# Shaping a nanobody against an archaeal DUF424 protein

The target was a DUF424 domain-containing protein from Archaea. Its binding site lay mainly across β-strands and their adjoining loops, presenting a mixture of aromatic, aliphatic and polar side chains.

Target sequence: MPAPSPKWRRMDHKGFSVRTAAFQGRVLVNICDEELVGKVVEEGKLKVHLSKEFYSGEVVEKGEALRLIRTCSVVNLAGERSVSLAVENEIGTPEAIREIEDVPFLMIYKFSG

Starting nanobody (VHH) sequence: QVQLVESGGGLVQAGGSLRLSCAASGRTFLINLMGWFRQAPGKEREFVAVVAWADGRTDYAHSVKGRFTISRDNAKNTVYLQMNSLKPEDTAVYYCAVIALPSDGGLEPYWGQGTQVTVSS

Predicted complex (target, then binder):
């Protein structure tokens, strides 16, 4: 049995920063591993800034993040924990995952009929 | 940083067909979704069709399903809209839209300048 963890050793339980928007009657959400907000990743000429302006929001627990992944029309995921949450629950297309400097990104569009 | 160039609009008789094209260019970016919206005079911009870049799945507004077909050419970063059985109510400015991996972090699409489609009776 592991010893009781100090506060700093619970980083695996970090939450998810979520930011929502409405676009033409649809709900869109950015969900980002909270520890990545502010990070810049680059590959060649591609630069992705996980800026506070667009990625900082309410920090939620895994259950609320998953609820948003299931219900929002467009879901933009940044980070291993966020992308894994969707993939582990069979939401989204793993072939659409893109990695930049070891940070995975996935966008999920909810197709209708 | 992303430029979208639409082409293929014009004047056509009801029942006719048009094919729209939209080419994306600019800085290196990761396209996730590419599609079409339209705006008739005095109305809100409305969704027409979208294609998912990775797997090619498509979605359509109810009003165009069965008449319009969206397709892609990933090598050219280009999407097409084949519009058949056109009706006067399809008259609008058609805008290309791209949702790409945000380099500055927005949920809103990049938009083209639009191409006019006019369907006469």
């Amino acid at each position: 049995m592991p010893a009781p963890s100090p506060k700093w050793r619970r980083m695996d339980h970090k939450g998810f920063s979520v930011r929502t928007a409405a676009f033409q009657g649809r709900v869109l959400v950015n969900i980002c591993d909270e520890e990545l907000v502010g990070k810049v990743v680059e590959e060649g000429k591609l630069k992705v800034h996980l800026s506070k302006e667009f990625y900082s929001g309410e920090v939620v627990e895994k259950g609320e993040a998953l609820r948003l992944i299931r219900t929002c029309s467009v879901v933009n995921l940044a980070g291993e924990r966020s992308v894994s949450l969707a993939v582990e629950n069979e939401i989204g297309t793993p072939e659409a995952i893109r990695e930049i400097e070891d940070v995975p990104f996935l966008m999920i569009y909810k197709f209708s009929g | 940083q992303v430029q979208l160039v639409e082409s293929g609009g014009g004047l056509v008789q009801a029942g006719g067909s048009l094919r729209l094209s939209c080419a994306a260019s600019g800085r290196t970016f990761l396209i996730n979704l590419m599609g079409w919206f339209r705006q008739a005079p005095g109305k809100e911009r409305e969704f027409v069709a979208v294609v998912a870049w990775a797997d090619g799945r498509t979605d359509y507004a109810h009003s165009v399903k069965g008449r319009f077909t969206i397709s892609r050419d990933n090598a050219k970063n280009t999407v097409y809209l084949q519009m058949n059985s056109l009706k006067p109510e399809d008259t609008a400015v058609y805008y290309c839209a791209v949702i790409a991996l945000p380099s500055d972090g927005g949920l809103e699409p990049y938009w083209g300048q639009g191409t006019q489609v006019t369907v006469s009776s």

Residues were numbered sequentially along each chain, rather than by an antibody convention. All structures and changes in binding were computed, not measured. Each step introduced a pair of substitutions into the template, the best binder so far, so each outcome belonged to the pair.

## The three binding loops

Step 1 combined L33P and D55T. In CDR1, binder Leu33 had rested against target Met107 and Tyr109, while Asp55 in CDR2 had hydrogen-bonded to target Thr93. Carrying these substitutions, the nanobody was predicted to be a far weaker binder, and the template was kept. No reliable binding pose emerged. Proline lacks an amide hydrogen and restricts the backbone, so it may have distorted CDR1.

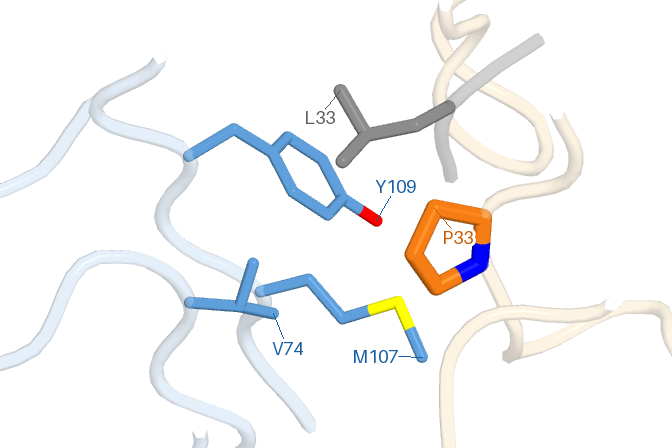
L33P near target Val74, Met107 and Tyr109, with the old side chain gray, the new one orange and target residues blue. Dashes in these pictures mark polar contacts in a single prediction; the description keeps to bonds found in a majority of the models.

Step 2 introduced T28V and I31P. Binder Thr28 had grazed target Leu46, and the backbone of binder Ile31 had hydrogen-bonded to target Arg98. When this pair was tried, modelled binding held about steady, and the template stayed. The pose shifted, leaving Val28 without a lasting partner and Pro31 against target Asn76. New packing around target Phe111 may have offset contacts lost elsewhere.

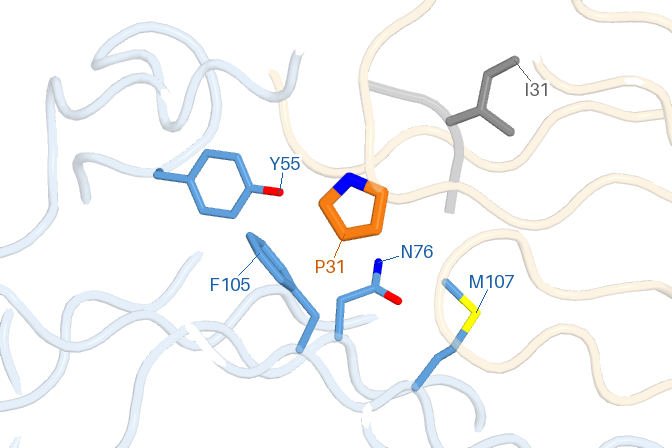
I31P with target Tyr55, Asn76, Phe105 and Met107, the old binder overlaid on the new pose.

Step 3 made P102G and S103V in CDR3. Binder Pro102 had brushed target Val48, His49 and Tyr55, and binder Ser103 had shared a backbone-to-backbone hydrogen bond with that histidine. For this pair the computed verdict was favorable, and the variant became the template. Val103 kept the bond, while Gly102 only skimmed target Val48. Farther along the loop, Asp104 met target Phe54 and the Gly105 backbone bonded to target Tyr55 and Asn76, although some packing elsewhere was lost. Replacing rigid proline with glycine may have let CDR3 settle into the site.

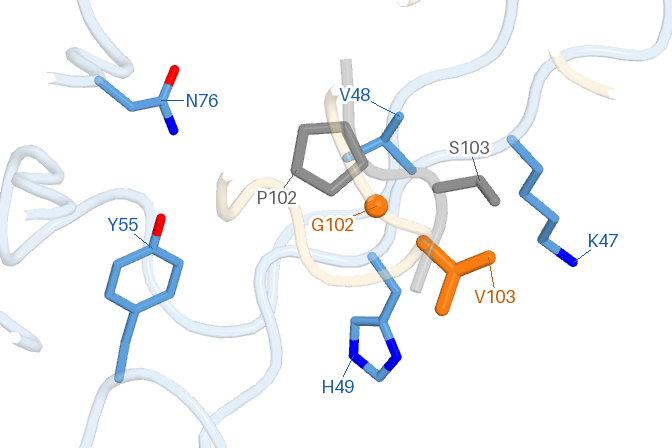
S103V and P102G beside target Lys47, Val48, His49, Tyr55 and Asn76.

Step 4 paired L33N with D104T. Binder Leu33 had covered target Met107 and Tyr109, and binder Asp104 had leaned on target Phe54. Following these changes, the nanobody was expected to bind far less tightly, and neither was retained. It could not be placed on the target with confidence. A polar asparagine plausibly made a poor partner for the nonpolar surface that leucine had covered.

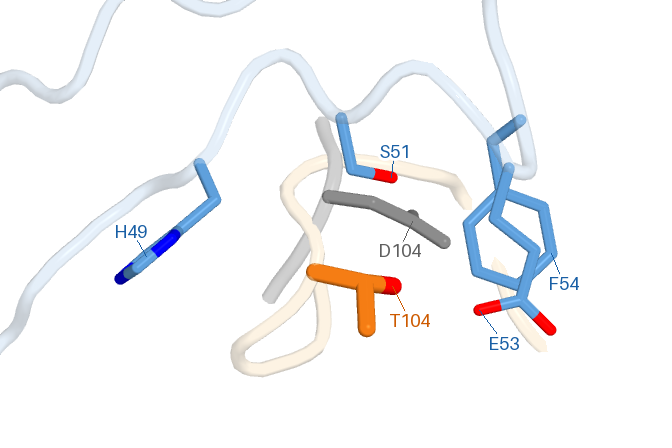
D104T near target His49, Ser51, Glu53 and Phe54.

Step 5 brought in A52M and G102I. Binder Ala52 had touched target Phe111, and binder Gly102 had been in light contact with target Val48. With both substitutions, the design was a much weaker predicted binder and was set aside. Met52 lay against target Tyr109, and Ile102 scarcely reached target Lys47. Hydrogen bonds from binder Asp59 to target Ser112 and from binder Val103 to target His49 disappeared, suggesting that the added bulk displaced both loops.

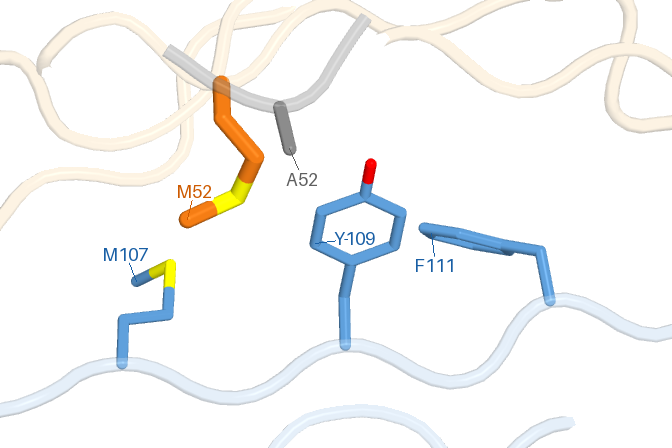
A52M with target Met107, Tyr109 and Phe111.

Step 6 joined L30G to the reversion G102P. Binder Leu30 had sat against target Leu46, with binder Gly102 just reaching target Val48. When these were tested, modelled binding dropped sharply, leaving the template unchanged. In a shifted pose, Gly30 made no persistent contact and Pro102 only grazed target Val48 and Tyr55. CDR3 lost its bond to target His49 and its Leu101 packing on target Phe105. Removing a hydrophobic contact and stiffening CDR3 could each have contributed.

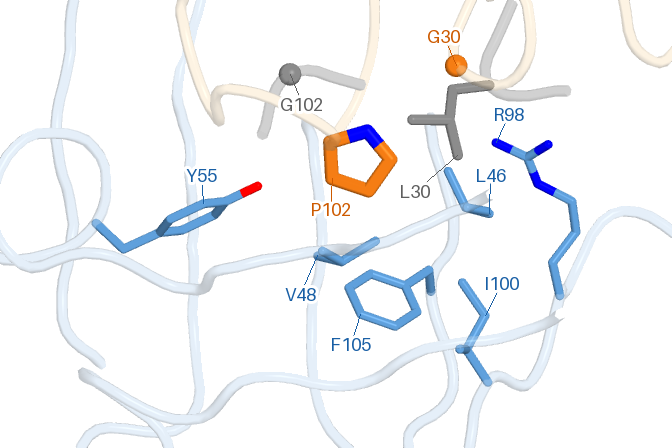
G102P and L30G among target Leu46, Val48, Tyr55, Arg98, Ile100 and Phe105.

## The middle of CDR3 and the CDR2 face

Step 7 introduced G105L and G106L. The backbone of binder Gly105 had bonded to target Tyr55 and Asn76, while binder Gly106 had lightly touched those residues and target Asn30 and Phe54. Here the predicted verdict was strongly unfavorable, and the glycines stayed. Leu105 preserved the bonds and nestled among target Val48, Leu50, Tyr55 and Phe105, while Leu106 met target Phe54. These added contacts did not explain the result, though the loop may have needed backbone angles most accessible to glycine.

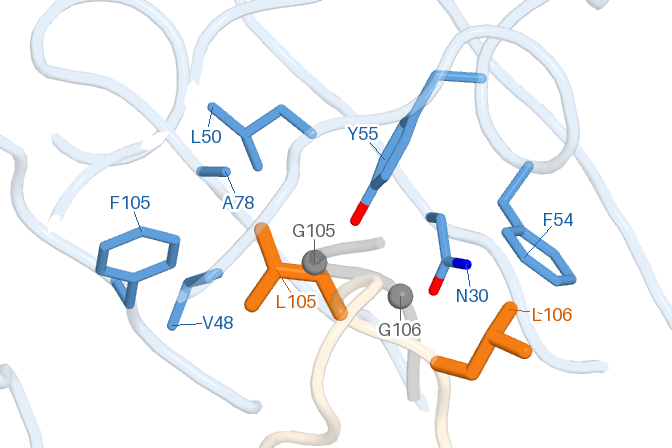
G105L and G106L with target Asn30, Val48, Leu50, Phe54, Tyr55, Ala78 and Phe105.

Step 8 combined A52S and D59L. Both original binder residues had contacted target Phe111, and Asp59 had also hydrogen-bonded to the side chain and backbone of target Ser112. After these substitutions, the nanobody was predicted to bind less tightly, so the template stood. Ser52 met target Tyr109, and Leu59 remained against target Phe111. Leucine's side chain cannot form hydrogen bonds, which probably accounted for part of the decline.

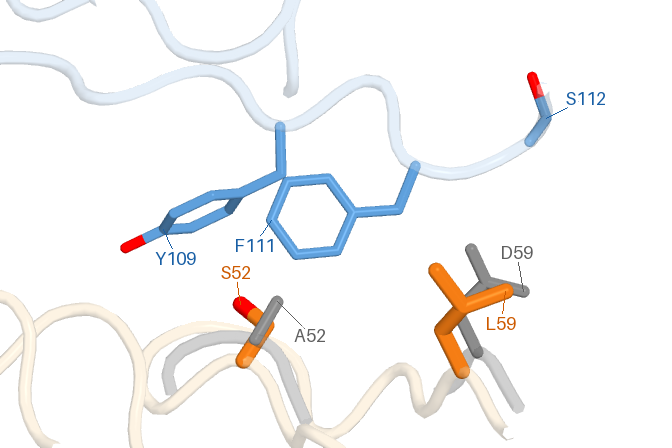
D59L and A52S beside target Tyr109, Phe111 and Ser112.

Step 9 made L33F and G105F. Binder Leu33 had lain on target Met107 and Tyr109, and binder Gly105 had bonded to target Tyr55 and Asn76. Bearing both phenylalanines, the variant was computed to be a far weaker binder and was discarded. Phe33 kept leucine's partners, but binder Phe105 lost glycine's bonds and merely brushed target Phe54. The backbone bond from binder Leu107 to target Asn30 also vanished, suggesting that CDR3 had been unseated.

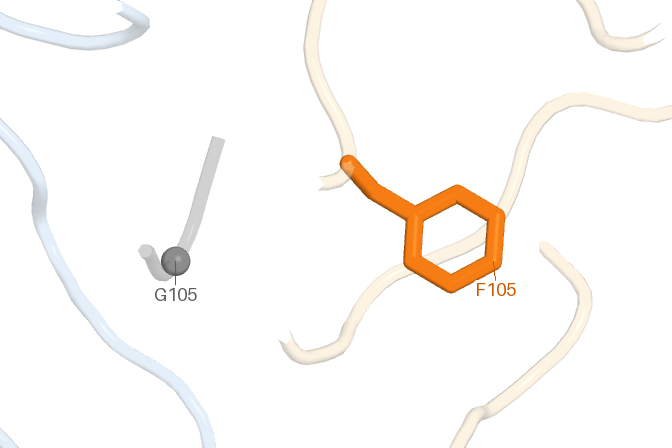
G105F, with the old binder overlaid on the new pose and no target residue near enough to draw.

Step 10 paired L101E with D104N. Binder Leu101 had rested on target Phe105, and binder Asp104 on target Phe54. When the pair was tried, predicted binding fell, and the template was retained. Glu101 lay against target Val48, and the Asn104 backbone bonded to target Ser51, but CDR3 lost its bonds to target His49 and Tyr55. A carboxylate probably suited this hydrophobic patch less well than leucine.

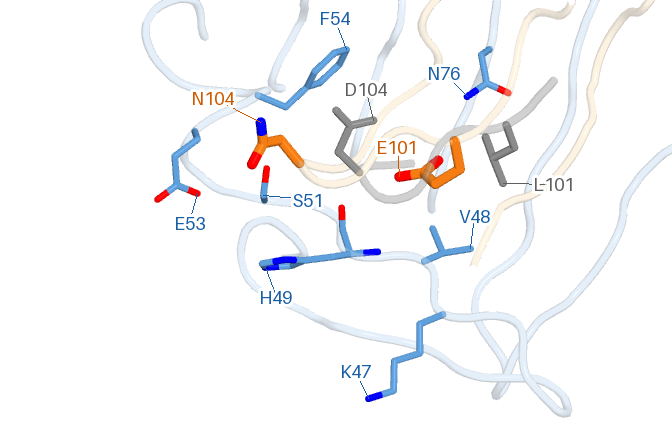
D104N and L101E with target Lys47, Val48, His49, Ser51, Glu53, Phe54 and Asn76.

Step 11 introduced D55Y and G105W. In this template binder Asp55 had only grazed target Thr93, while binder Gly105 had bonded to target Tyr55 and Asn76. The computed verdict on the pair was unfavorable, and it was not adopted. The binder's new tyrosine met target Ala96 and Tyr109. Its tryptophan contacted target Val48, Leu50, Tyr55, Ala78 and Phe105, exchanging glycine's bonds for a backbone bond to target His49. Binder Leu107 again lost its bond to target Asn30, so extra packing apparently did not repay the disturbed backbone contacts.

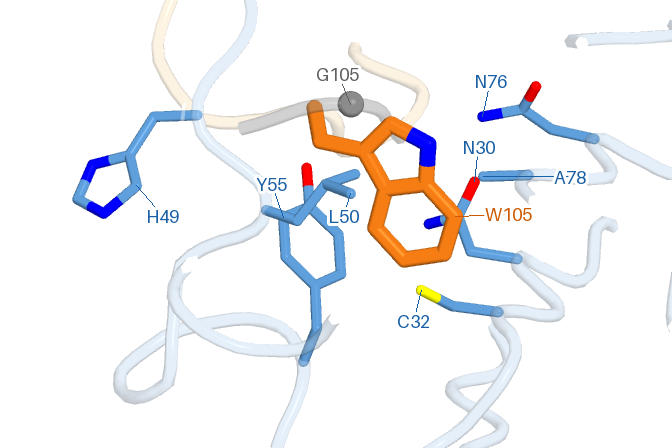
G105W among target Asn30, Cys32, His49, Leu50, Tyr55, Asn76 and Ala78.

Step 12 combined A52G and V103E. Binder Ala52 had touched target Phe111, and binder Val103 had paired with the backbone of target His49. Following these substitutions, the nanobody was expected to bind far more tightly, and it became the template. The Gly52 backbone bonded to target Tyr109, and Glu103 kept the histidine pairing. Binder Leu33 and Phe37 now packed against target Phe111 in place of binder Arg57 and Asp59. Removing a methyl group may have allowed a closer fit. The glutamate may also have complemented nearby target Lys47, although no salt bridge was established.

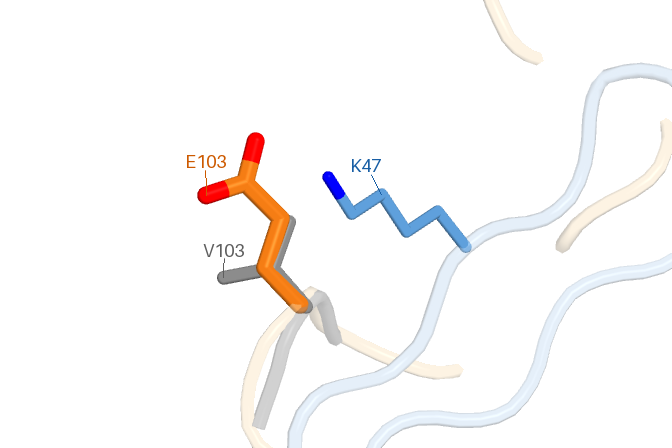
V103E beside target Lys47.

## CDR1, CDR2 and the far side of CDR3

Step 13 made D104E and L107M. Binder Asp104 had contacted target Phe54. Binder Leu107 had fitted among target Leu28, Asn76 and Met107, with its backbone bonded to target Asn30. Carrying this pair, the design was a far weaker predicted binder and was dropped. Glu104 only skimmed target Ser51 and Phe54, while the new methionine kept just target Asn76 and Met107 as partners. Since both changes were chemically conservative, side-chain shape probably mattered.

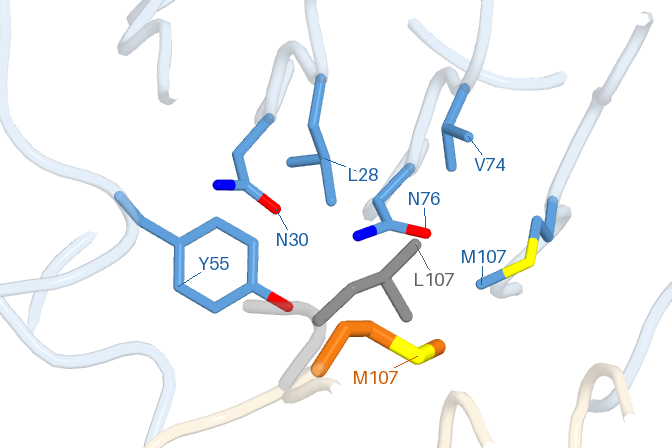
L107M with target Leu28, Asn30, Tyr55, Val74, Asn76 and Met107.

Step 14 brought in L30K and L107Y. Binder Leu30 had leaned on target Leu46, and binder Leu107 had engaged target Leu28, Asn30, Asn76 and Met107. With these tried together, modelled binding fell steeply, and both leucines stayed. Lys30 formed a salt bridge with target Glu43 but lay against the similarly positive target Arg98. Tyr107 kept leucine's partners except target Leu28, and binder Phe29 lost its hold on target Lys45, Leu46 and Arg98. Charge repulsion and lost hydrophobic packing were both plausible causes.

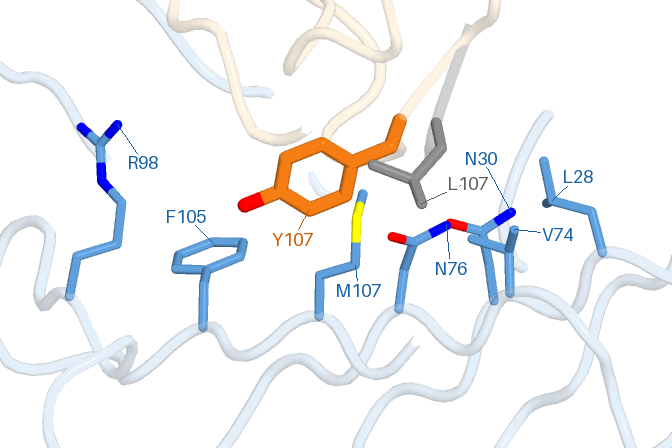
L107Y among target Leu28, Asn30, Val74, Asn76, Arg98, Phe105 and Met107.

Step 15 paired L33V with G52W. Binder Leu33 had spanned target Met107, Tyr109 and Phe111, and binder Gly52 had bonded to that tyrosine. The predicted verdict was strongly unfavorable, so the template remained. Each new side chain packed only against target Tyr109, and binder Phe29 again lost its contacts. Valine was probably too short to span the patch, and tryptophan too large to permit a close approach.

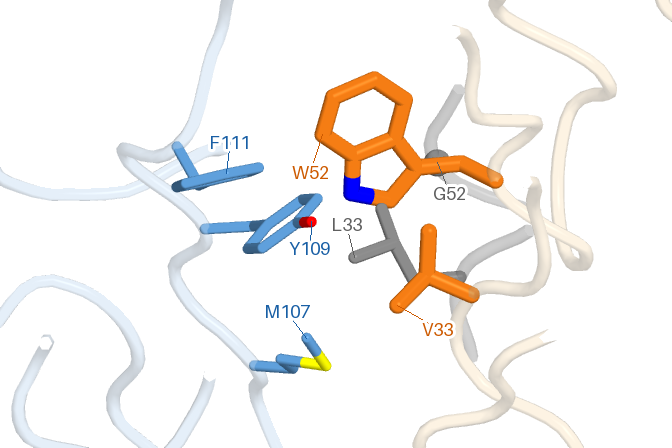
L33V and G52W beside target Met107, Tyr109 and Phe111.

Step 16 introduced A54Q and G106D. Binder Ala54 had touched target Ala96, and binder Gly106 had brushed target Asn30, Phe54, Tyr55 and Asn76. After these changes, the nanobody was expected to bind less tightly, and neither was carried forward. Gln54 stayed against target Ala96 and Asp106 met target Phe54, but binder Asp55 lost its hydrogen bond and packing with target Thr93. That loss, or the cost of placing a charge against an aromatic ring, may have been responsible.

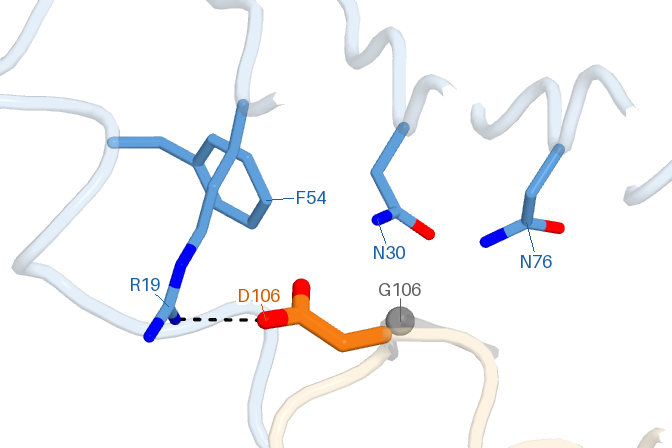
G106D near target Arg19, Asn30, Phe54 and Asn76.

Step 17 combined F29M and D55E. Binder Phe29 had lain against target Lys45 and Leu46, with a backbone bond to target Arg98. Binder Asp55 had hydrogen-bonded to target Thr93 and Tyr109 and packed against target Thr93 and Ala96. Carrying both substitutions, the nanobody was a stronger predicted binder and became the template. Met29 kept the contacts with target Leu46 and Arg98, while Glu55 kept all but the hydrogen bond to target Thr93. These local contacts did not explain the gain. Elsewhere, binder Ile99 met target Met107 and binder Gly105 regained a bond to target Tyr55 lost in step 12, suggesting better seating of CDR3.

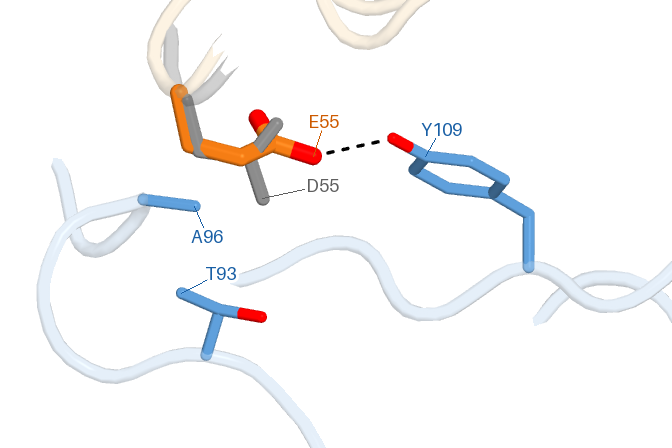
D55E with target Thr93, Ala96 and Tyr109.

## The whole interface

The design from step 17 was the best overall. It differed from the start by F29M, A52G, D55E, P102G and S103E, and was predicted to bind far better, with a confidently modelled interface.

Final sequence: QVQLVESGGGLVQAGGSLRLSCAASGRTMLINLMGWFRQAPGKEREFVAVVGWAEGRTDYAHSVKGRFTISRDNAKNTVYLQMNSLKPEDTAVYYCAVIALGEDGGLEPYWGQGTQVTVSS

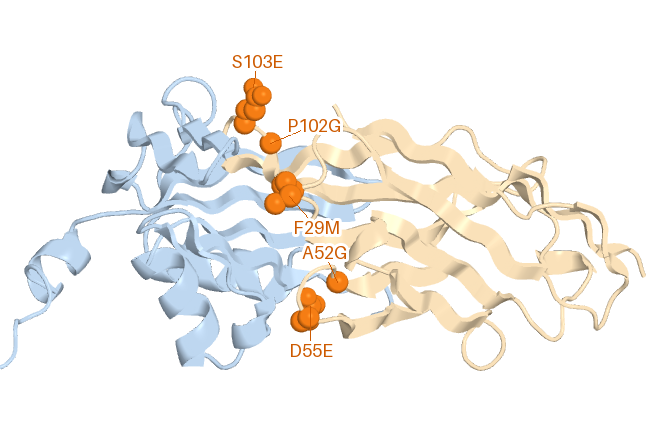
The final complex, with the target pale blue, the binder pale orange and side chains that differ from the start as orange spheres.

The predictions favored hydrophobic cover for the target's strands. Binder Leu33 spanned target Met107, Tyr109 and Phe111, while binder Leu30, Leu101 and Leu107 met target Leu46, Phe105 and Leu28, respectively. The binder's framework aromatics, never varied, extended this surface toward target Phe23 and Phe111.

Around that core, the predictions favored glycine at binder positions 52, 102, 105 and 106, together with backbone hydrogen bonds to target Asn30, His49, Tyr55, Asn76 and Tyr109. The preferred binder also carried Met29 against target Leu46 and acidic residues at positions 55, 59, 103 and 104, with Asp59 bonding to target Ser112.

The predictions disfavored pairs that replaced the interface leucines, enlarged the small loop residues, altered binder Asp59 or Asp104, or brought a positive charge beside target Arg98. Although no substitution was tested alone, the pattern suggested that this target rewarded a close backbone fit more than added side-chain bulk.